Side-chain swaps in a minibinder against a chytrid CoA-binding domain-containing protein

The binder covers a surface made mostly of loops, with a few strand and helix residues, on a CoA-binding domain-containing protein from Chytridiomycetes. Prolines and aliphatic side chains lie there among charged and polar groups. All structures and binding effects described here are predictions from the evaluation of modelled interfaces, not measurements.

Target sequence, possibly one domain of the protein: MTPPTYSSAAKMALAQAQFFKQGKFAVVGASQDPSKFGYKVLKWYLNHDLPVVPINPNGRAIDNIPTLLSLSALPCASSYAISVITPPSVTRGVIAQAEELGIRHVWLQPGAEDAEALATATASGMNVIAGGGVCVLVSGSEAMRAAAKL

Starting binder, 80 residues: MDDKTFEAILKILEEIGKKGKYPSFAKIKEVAIKQKKQKGKISEKKYQLFIRFIIMILKDYAEENKEEFLKILEKVLKEQ

Predicted starting complex, target first:
Amino acid sequence: MTPPTYSSAAKMALAQAQFFKQGKFAVVGASQDPSKFGYKVLKWYLNHDLPVVPINPNGRAIDNIPTLLSLSALPCASSYAISVITPPSVTRGVIAQAEELGIRHVWLQPGAEDAEALATATASGMNVIAGGGVCVLVSGSEAMRAAAKL
Amino acid sequence: MDDKTFEAILKILEEIGKKGKYPSFAKIKEVAIKQKKQKGKISEKKYQLFIRFIIMILKDYAEENKEEFLKILEKVLKEQ
């Protein structure tokens, strides 16, 4: 007899609520280019008055918010939930770094998914949001509301 | 934020930036100086978000590096 399983949608909704319970956020792959998804995701956090740190190896400030070069430059990194907007090959390195730093909550935004990265995050016991086209710009507000009920 | 507190924050950011792990804090200092000069030229909301970013990052540094942070504070206050 297998244990009961939740629907895929229910598991995804719970993972998203747990992500927002963290309360501090980083955007890996943030961009200063307003046409890029990494800019739009950063602005989503800022527009919802959520504490957020943009991360990009180019070091360019985004709308006068300083960026950090990597997750390792973030004090108390394990206290952050991270949104990842990077090419899949870069995502692998981001997840390895997240594991090393004790980060527990990871949202691989559409386009950032990588099978190896997902396997690593899952094996590490991270709360991983990935696949199904699930995007913070679309479901983030409802996930925030759900987090408040936990 | 008064000028004296702002100047202390700039010195703290500089001292943290000298550490090998946190060179980005020198960049944060540069942005802080620029934002102070531009106050009144940008929206109040954007300015407050920047200040909250600085406070958040310094709070996290202090939490993770309590002993080092106290040494930095002692140095900064002595120089004032």

Initially, binder Ile28 and Val31 (helix 2) and Phe50 and Phe53 (helix 3) gather around target Pro66. Binder Tyr22, Phe25, Asp60, Tyr61 and Glu64 meet target Pro75. Each variant is made from, and compared with, the incumbent, the best design so far.

1. The helix 3 swaps F50M, M56L and D60W together rank far lower. Originally, binder Phe50 touches target Pro66, Met56 lies against target Lys24 and Pro51, and Asp60 forms a salt bridge with target Lys24 and a hydrogen bond with target Tyr80. The variant cannot be placed reliably, so its contacts are unknown and no single swap can be blamed.

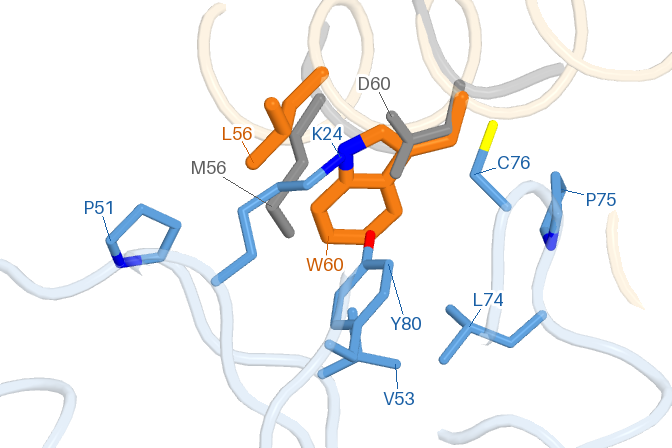
D60W and M56L, laid onto the incumbent's pose near target Lys24, Pro51 and Tyr80, with old side chains gray, new ones orange and target residues blue. Each close-up shows one of several predicted models, with close polar atoms joined by dashes; only those that persist from model to model count as bonds in the text.

2. Q38N, in helix 2, leaves the ranking essentially unchanged. The glutamine only grazes target Asn64, and the shorter asparagine has no lasting contact. Binder Gln35 gains a hydrogen bond to that target residue without evident benefit, and the incumbent stays.

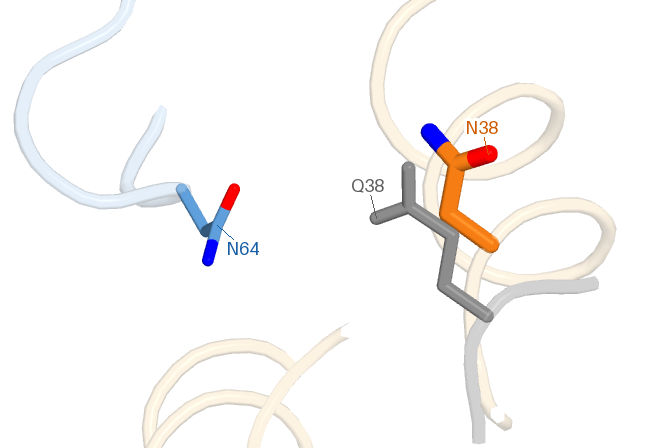
Q38N beside target Asn64.

3. V31I, also in helix 2, is neutral in the calculation and is not kept. Both branched side chains rest on target Pro66, so the extra carbon appears to add little.

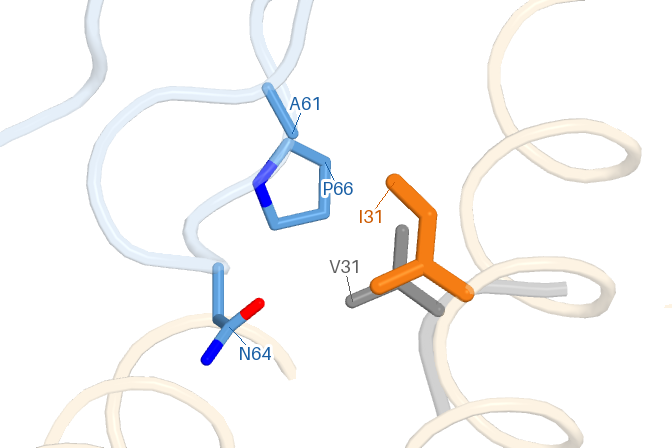
V31I with target Ala61, Asn64 and Pro66.

4. L49V, R52K and E64F, all in helix 3, are predicted to weaken binding. Binder Val49 picks up target Ile65, while position 52 has no steady partner before or after. Binder Phe64 still touches target Pro75 and Cys76 but cannot make the glutamate's hydrogen bond to the Cys76 backbone. That loss is a plausible cause, though it is not isolated here.

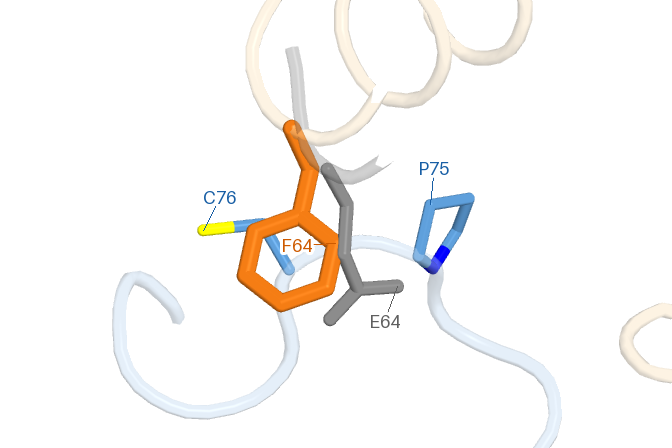
E64F with target Pro75 and Cys76.

5. The loop swap K21S ranks level with the incumbent, which remains. The lysine's glancing contact with target Ser72 and Ala73 disappears, apparently at no cost.

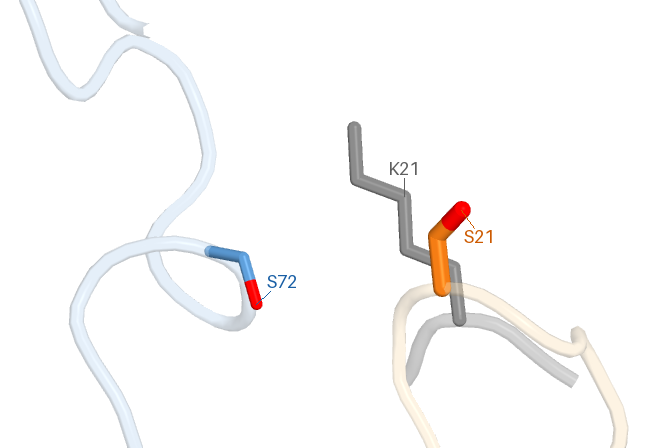
K21S near target Ser72.

6. V31Y, F53V and I57L are favored by the calculation and together give the new incumbent. Binder Tyr31 keeps target Pro66 and extends to target Ala61. In helix 3, the smaller binder Val53 retains target Ile65 but gives up the phenylalanine's contacts with target Val53 and Pro66, while position 57 remains marginal. The broad tyrosine ring may cover the target loop better, but the credit belongs to the set.

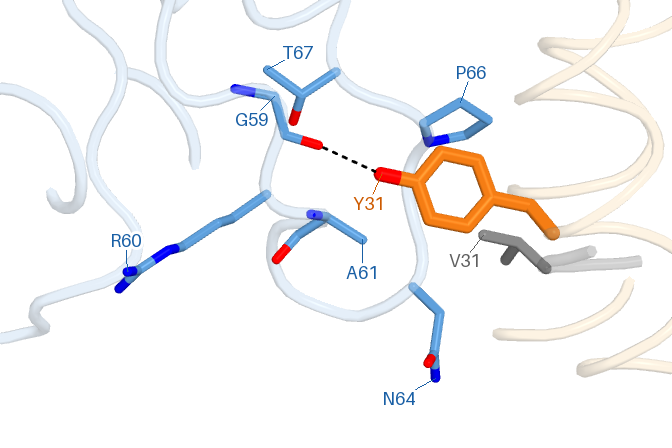
V31Y with target Gly59, Ala61, Asn64 and Pro66.

7. M56L is predicted to strengthen binding and is carried forward. Leucine meets target Lys24 and Pro51 just as methionine does. Nearby, binder Arg52 gains a salt bridge to target Asp49, binder Val53 reaches target Pro66, and binder Leu57 settles against target Leu68. The less flexible leucine may seat helix 3 better. Its presence in variant 1 shows that a poorly ranked combination can include a swap that is useful in another setting.

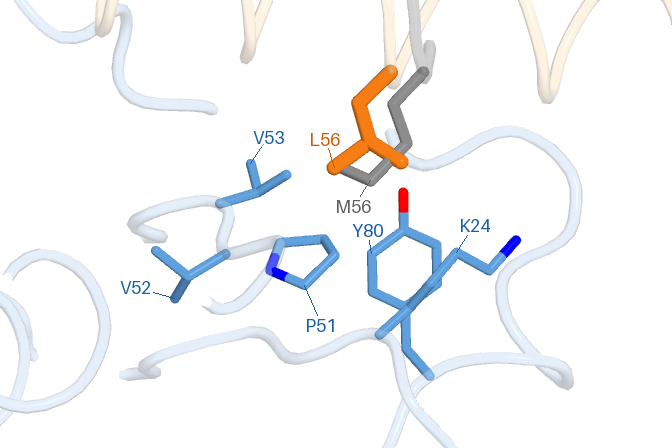
M56L with target Lys24, Pro51, Val53 and Tyr80.

8. Combining Y22M in the loop with K27T and Y31R in helix 2 is expected to hurt greatly. Binder Met22 loses target Leu74, and Thr27 loses a faint contact with target Gly59. Binder Arg31 keeps the tyrosine's hydrogen bond to the Gly59 backbone but leaves target Pro66. The bond from binder Glu64 to target Cys76 also goes, so the penalty may arise around both prolines.

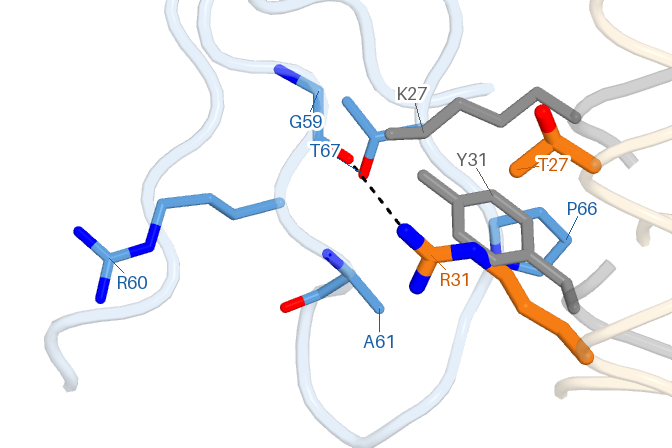
Y31R and K27T with target Gly59, Ala61 and Pro66.

9. With E64S, the design ranks lower. Serine hydrogen-bonds to the backbone of target Pro75 instead of Cys76. Binder Tyr22 also bonds to the Pro75 backbone and loses target Leu74. The new bonds seem not to replace the one made by the longer, charged glutamate.

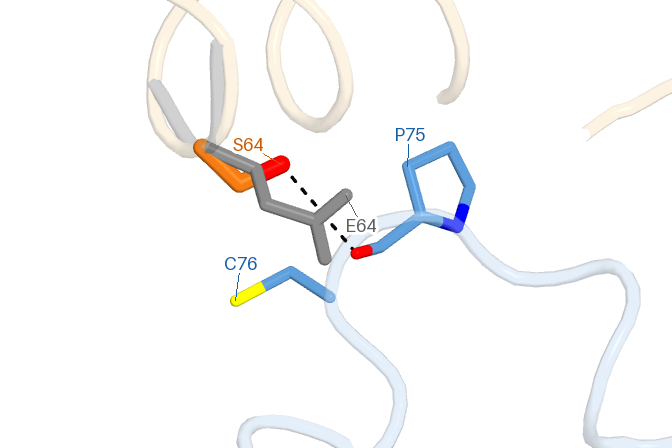
E64S beside target Pro75 and Cys76.

10. Q35M, in helix 2, makes no appreciable difference to predicted binding and is not adopted. Methionine stays against target Asn64 without the glutamine's hydrogen bond, suggesting that this bond contributes little.

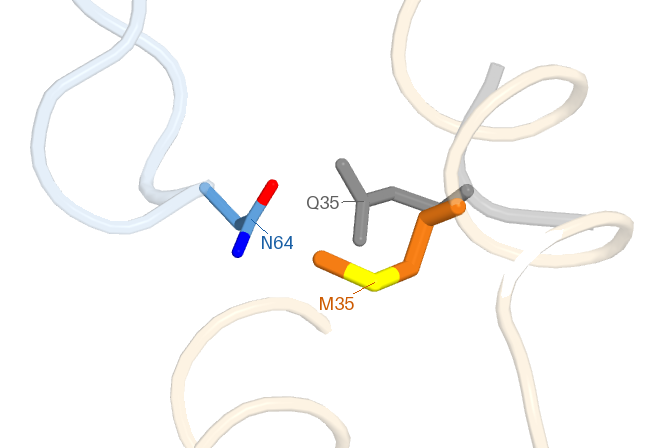
Q35M next to target Asn64.

11. L49N ranks higher and joins the incumbent. Where leucine only brushes target Leu46 and Ile65, asparagine sits against both, and binder Lys45 gains a salt bridge to target Asp49. A compact polar residue may fit this partly charged region better, and some of the benefit may come through the neighboring charge pair.

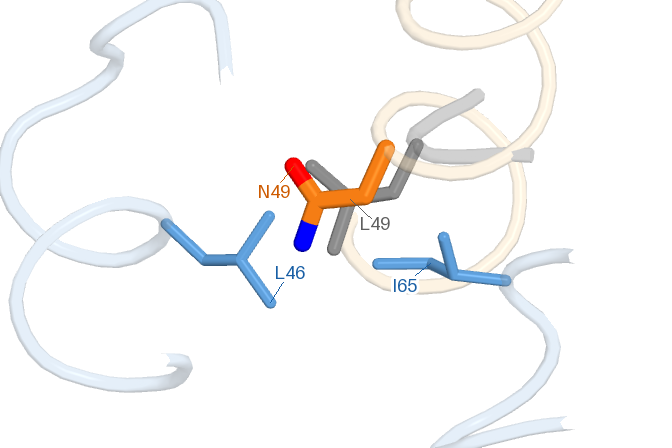
L49N with target Leu46 and Ile65.

12. The calculation is indifferent to S24A, in helix 2, so serine stays. It lightly touches target Leu68 and Ala73, and alanine skims only Leu68, which suggests that the hydroxyl matters little.

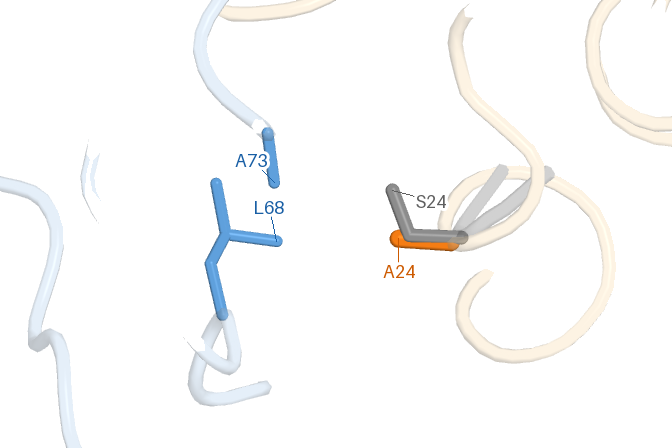
S24A near target Leu68 and Ala73.

13. E64Q is disfavored by the calculation. Glutamine touches target Cys76 but loses the backbone hydrogen bond and the contact with target Pro75. Binder Tyr22 also leaves target Ala73 and Leu74, and binder Glu63 leaves Cys76. Because the two side chains are similar in size, the result points to the carboxylate, a better acceptor for a backbone NH.

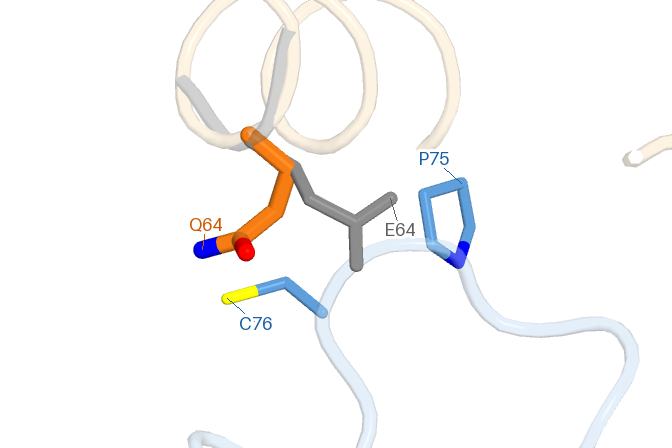
E64Q with target Pro75 and Cys76.

14. D60A ranks about the same and is not retained. Alanine keeps contact with target Pro75 and Tyr80 but forfeits the salt bridge to target Lys24 and the hydrogen bond to Tyr80. Binder Leu56 and Leu57 both gain contact with target Val53. Either this packing compensates, or the polar bonds scarcely repay the cost of removing water from the aspartate.

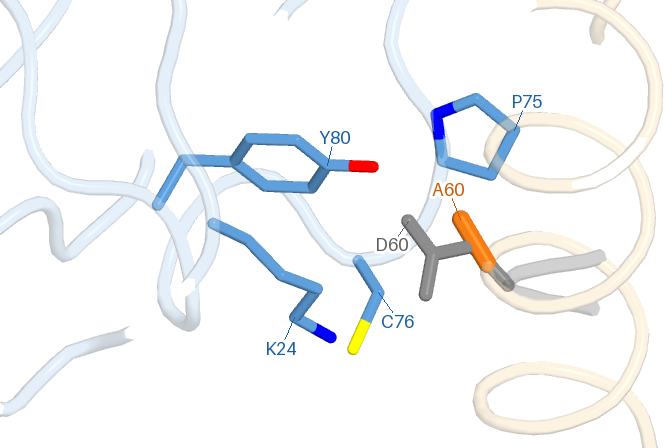
D60A with target Lys24, Pro75, Cys76 and Tyr80.

15. K27R, D60Q and E63P are predicted to weaken binding sharply. In the incumbent, binder Lys27 grazes target Gly59, Asp60 pairs with target Lys24, and Glu63 touches target Cys76. No dependable binding geometry emerges for the variant, so contacts cannot explain the result. Proline lacks a backbone NH and may disrupt helix 3, but it is not tested alone.

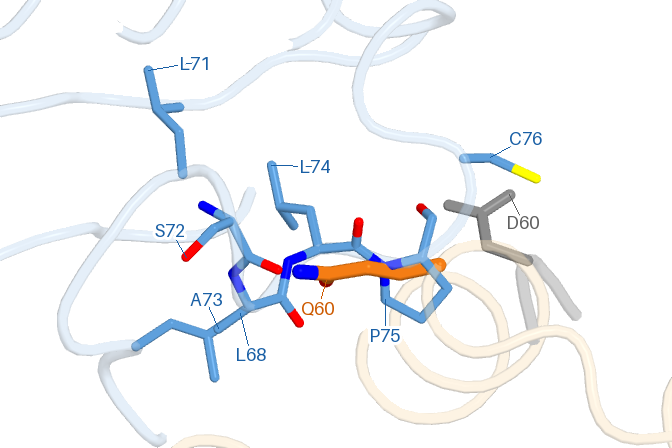
D60Q, laid onto the incumbent's pose, with target Leu74, Pro75 and Cys76.

16. The variant carrying K27Q, I28A and D60S ranks lower. Binder Gln27 gains a hydrogen bond to the backbone of target Gly59, whereas Ala28 hardly reaches target Pro66. Binder Ser60 keeps the bond to target Tyr80 but not the salt bridge. Since variant 14 tolerates losing that bridge, reduced packing at position 28 is the likelier cause, though unproven.

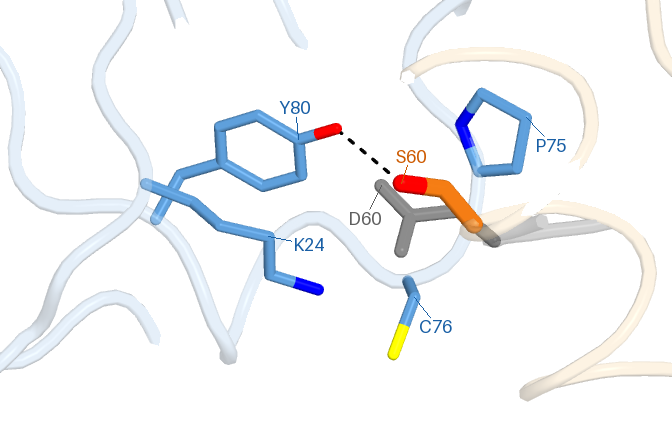
D60S with target Lys24, Pro75, Cys76 and Tyr80.

17. E64Y is strongly disfavored by the calculation. The ring lies against target Pro75 and Cys76 without the backbone hydrogen bond. Binder Tyr22 loses target Ala73 and Leu74, and binder Glu63 loses Cys76. Every replacement at position 64 lacks the glutamate's bond, and here bulk may add to the penalty.

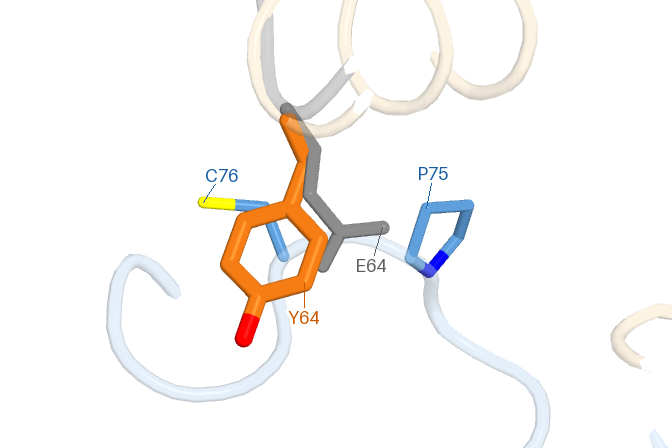
E64Y beside target Pro75 and Cys76.

The best design overall is variant 11, which carries V31Y, L49N, F53V, M56L and I57L. It ranks far higher than the start, and its interface is predicted with confidence.

Final binder: MDDKTFEAILKILEEIGKKGKYPSFAKIKEYAIKQKKQKGKISEKKYQNFIRVIILLLKDYAEENKEEFLKILEKVLKEQ

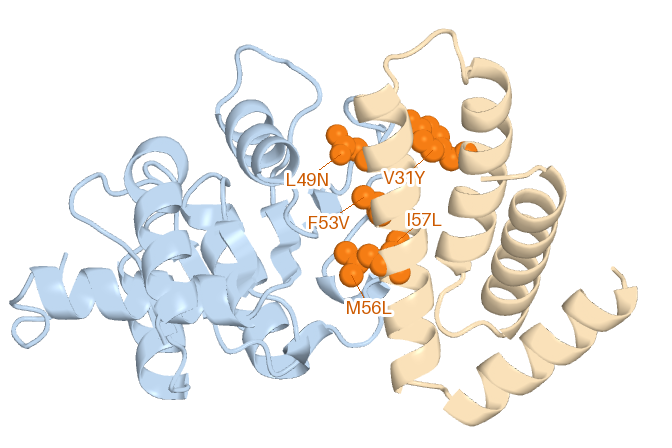
The final complex, with the target pale blue, the binder pale orange and the side chains that differ from the start as orange spheres.

The predictions favor a binder that covers target Pro66 and Pro75 with nonpolar and aromatic side chains. Binder Ile28, Tyr31, Phe50 and Val53 surround the former, and binder Tyr22, Phe25 and Tyr61 meet the latter. Tyr31, Val53 and Leu57 of the binder are supported only as a group. Single swaps support leucine at binder position 56, asparagine at 49 and, most consistently, glutamate at 64, where it bonds to the backbone of target Cys76. Basic residues at binder positions 45 and 52 pair with target Asp49.

Binder positions 21, 24, 35 and 38 tolerate the swaps tried, and position 60 accepts alanine as readily as aspartate. The calculations argue against replacing Glu64, even with glutamine. With less certainty, because the swaps come in combination, they also discourage thinning the contacts at positions 22, 28 and 31, enlarging residue 60, or putting proline into helix 3.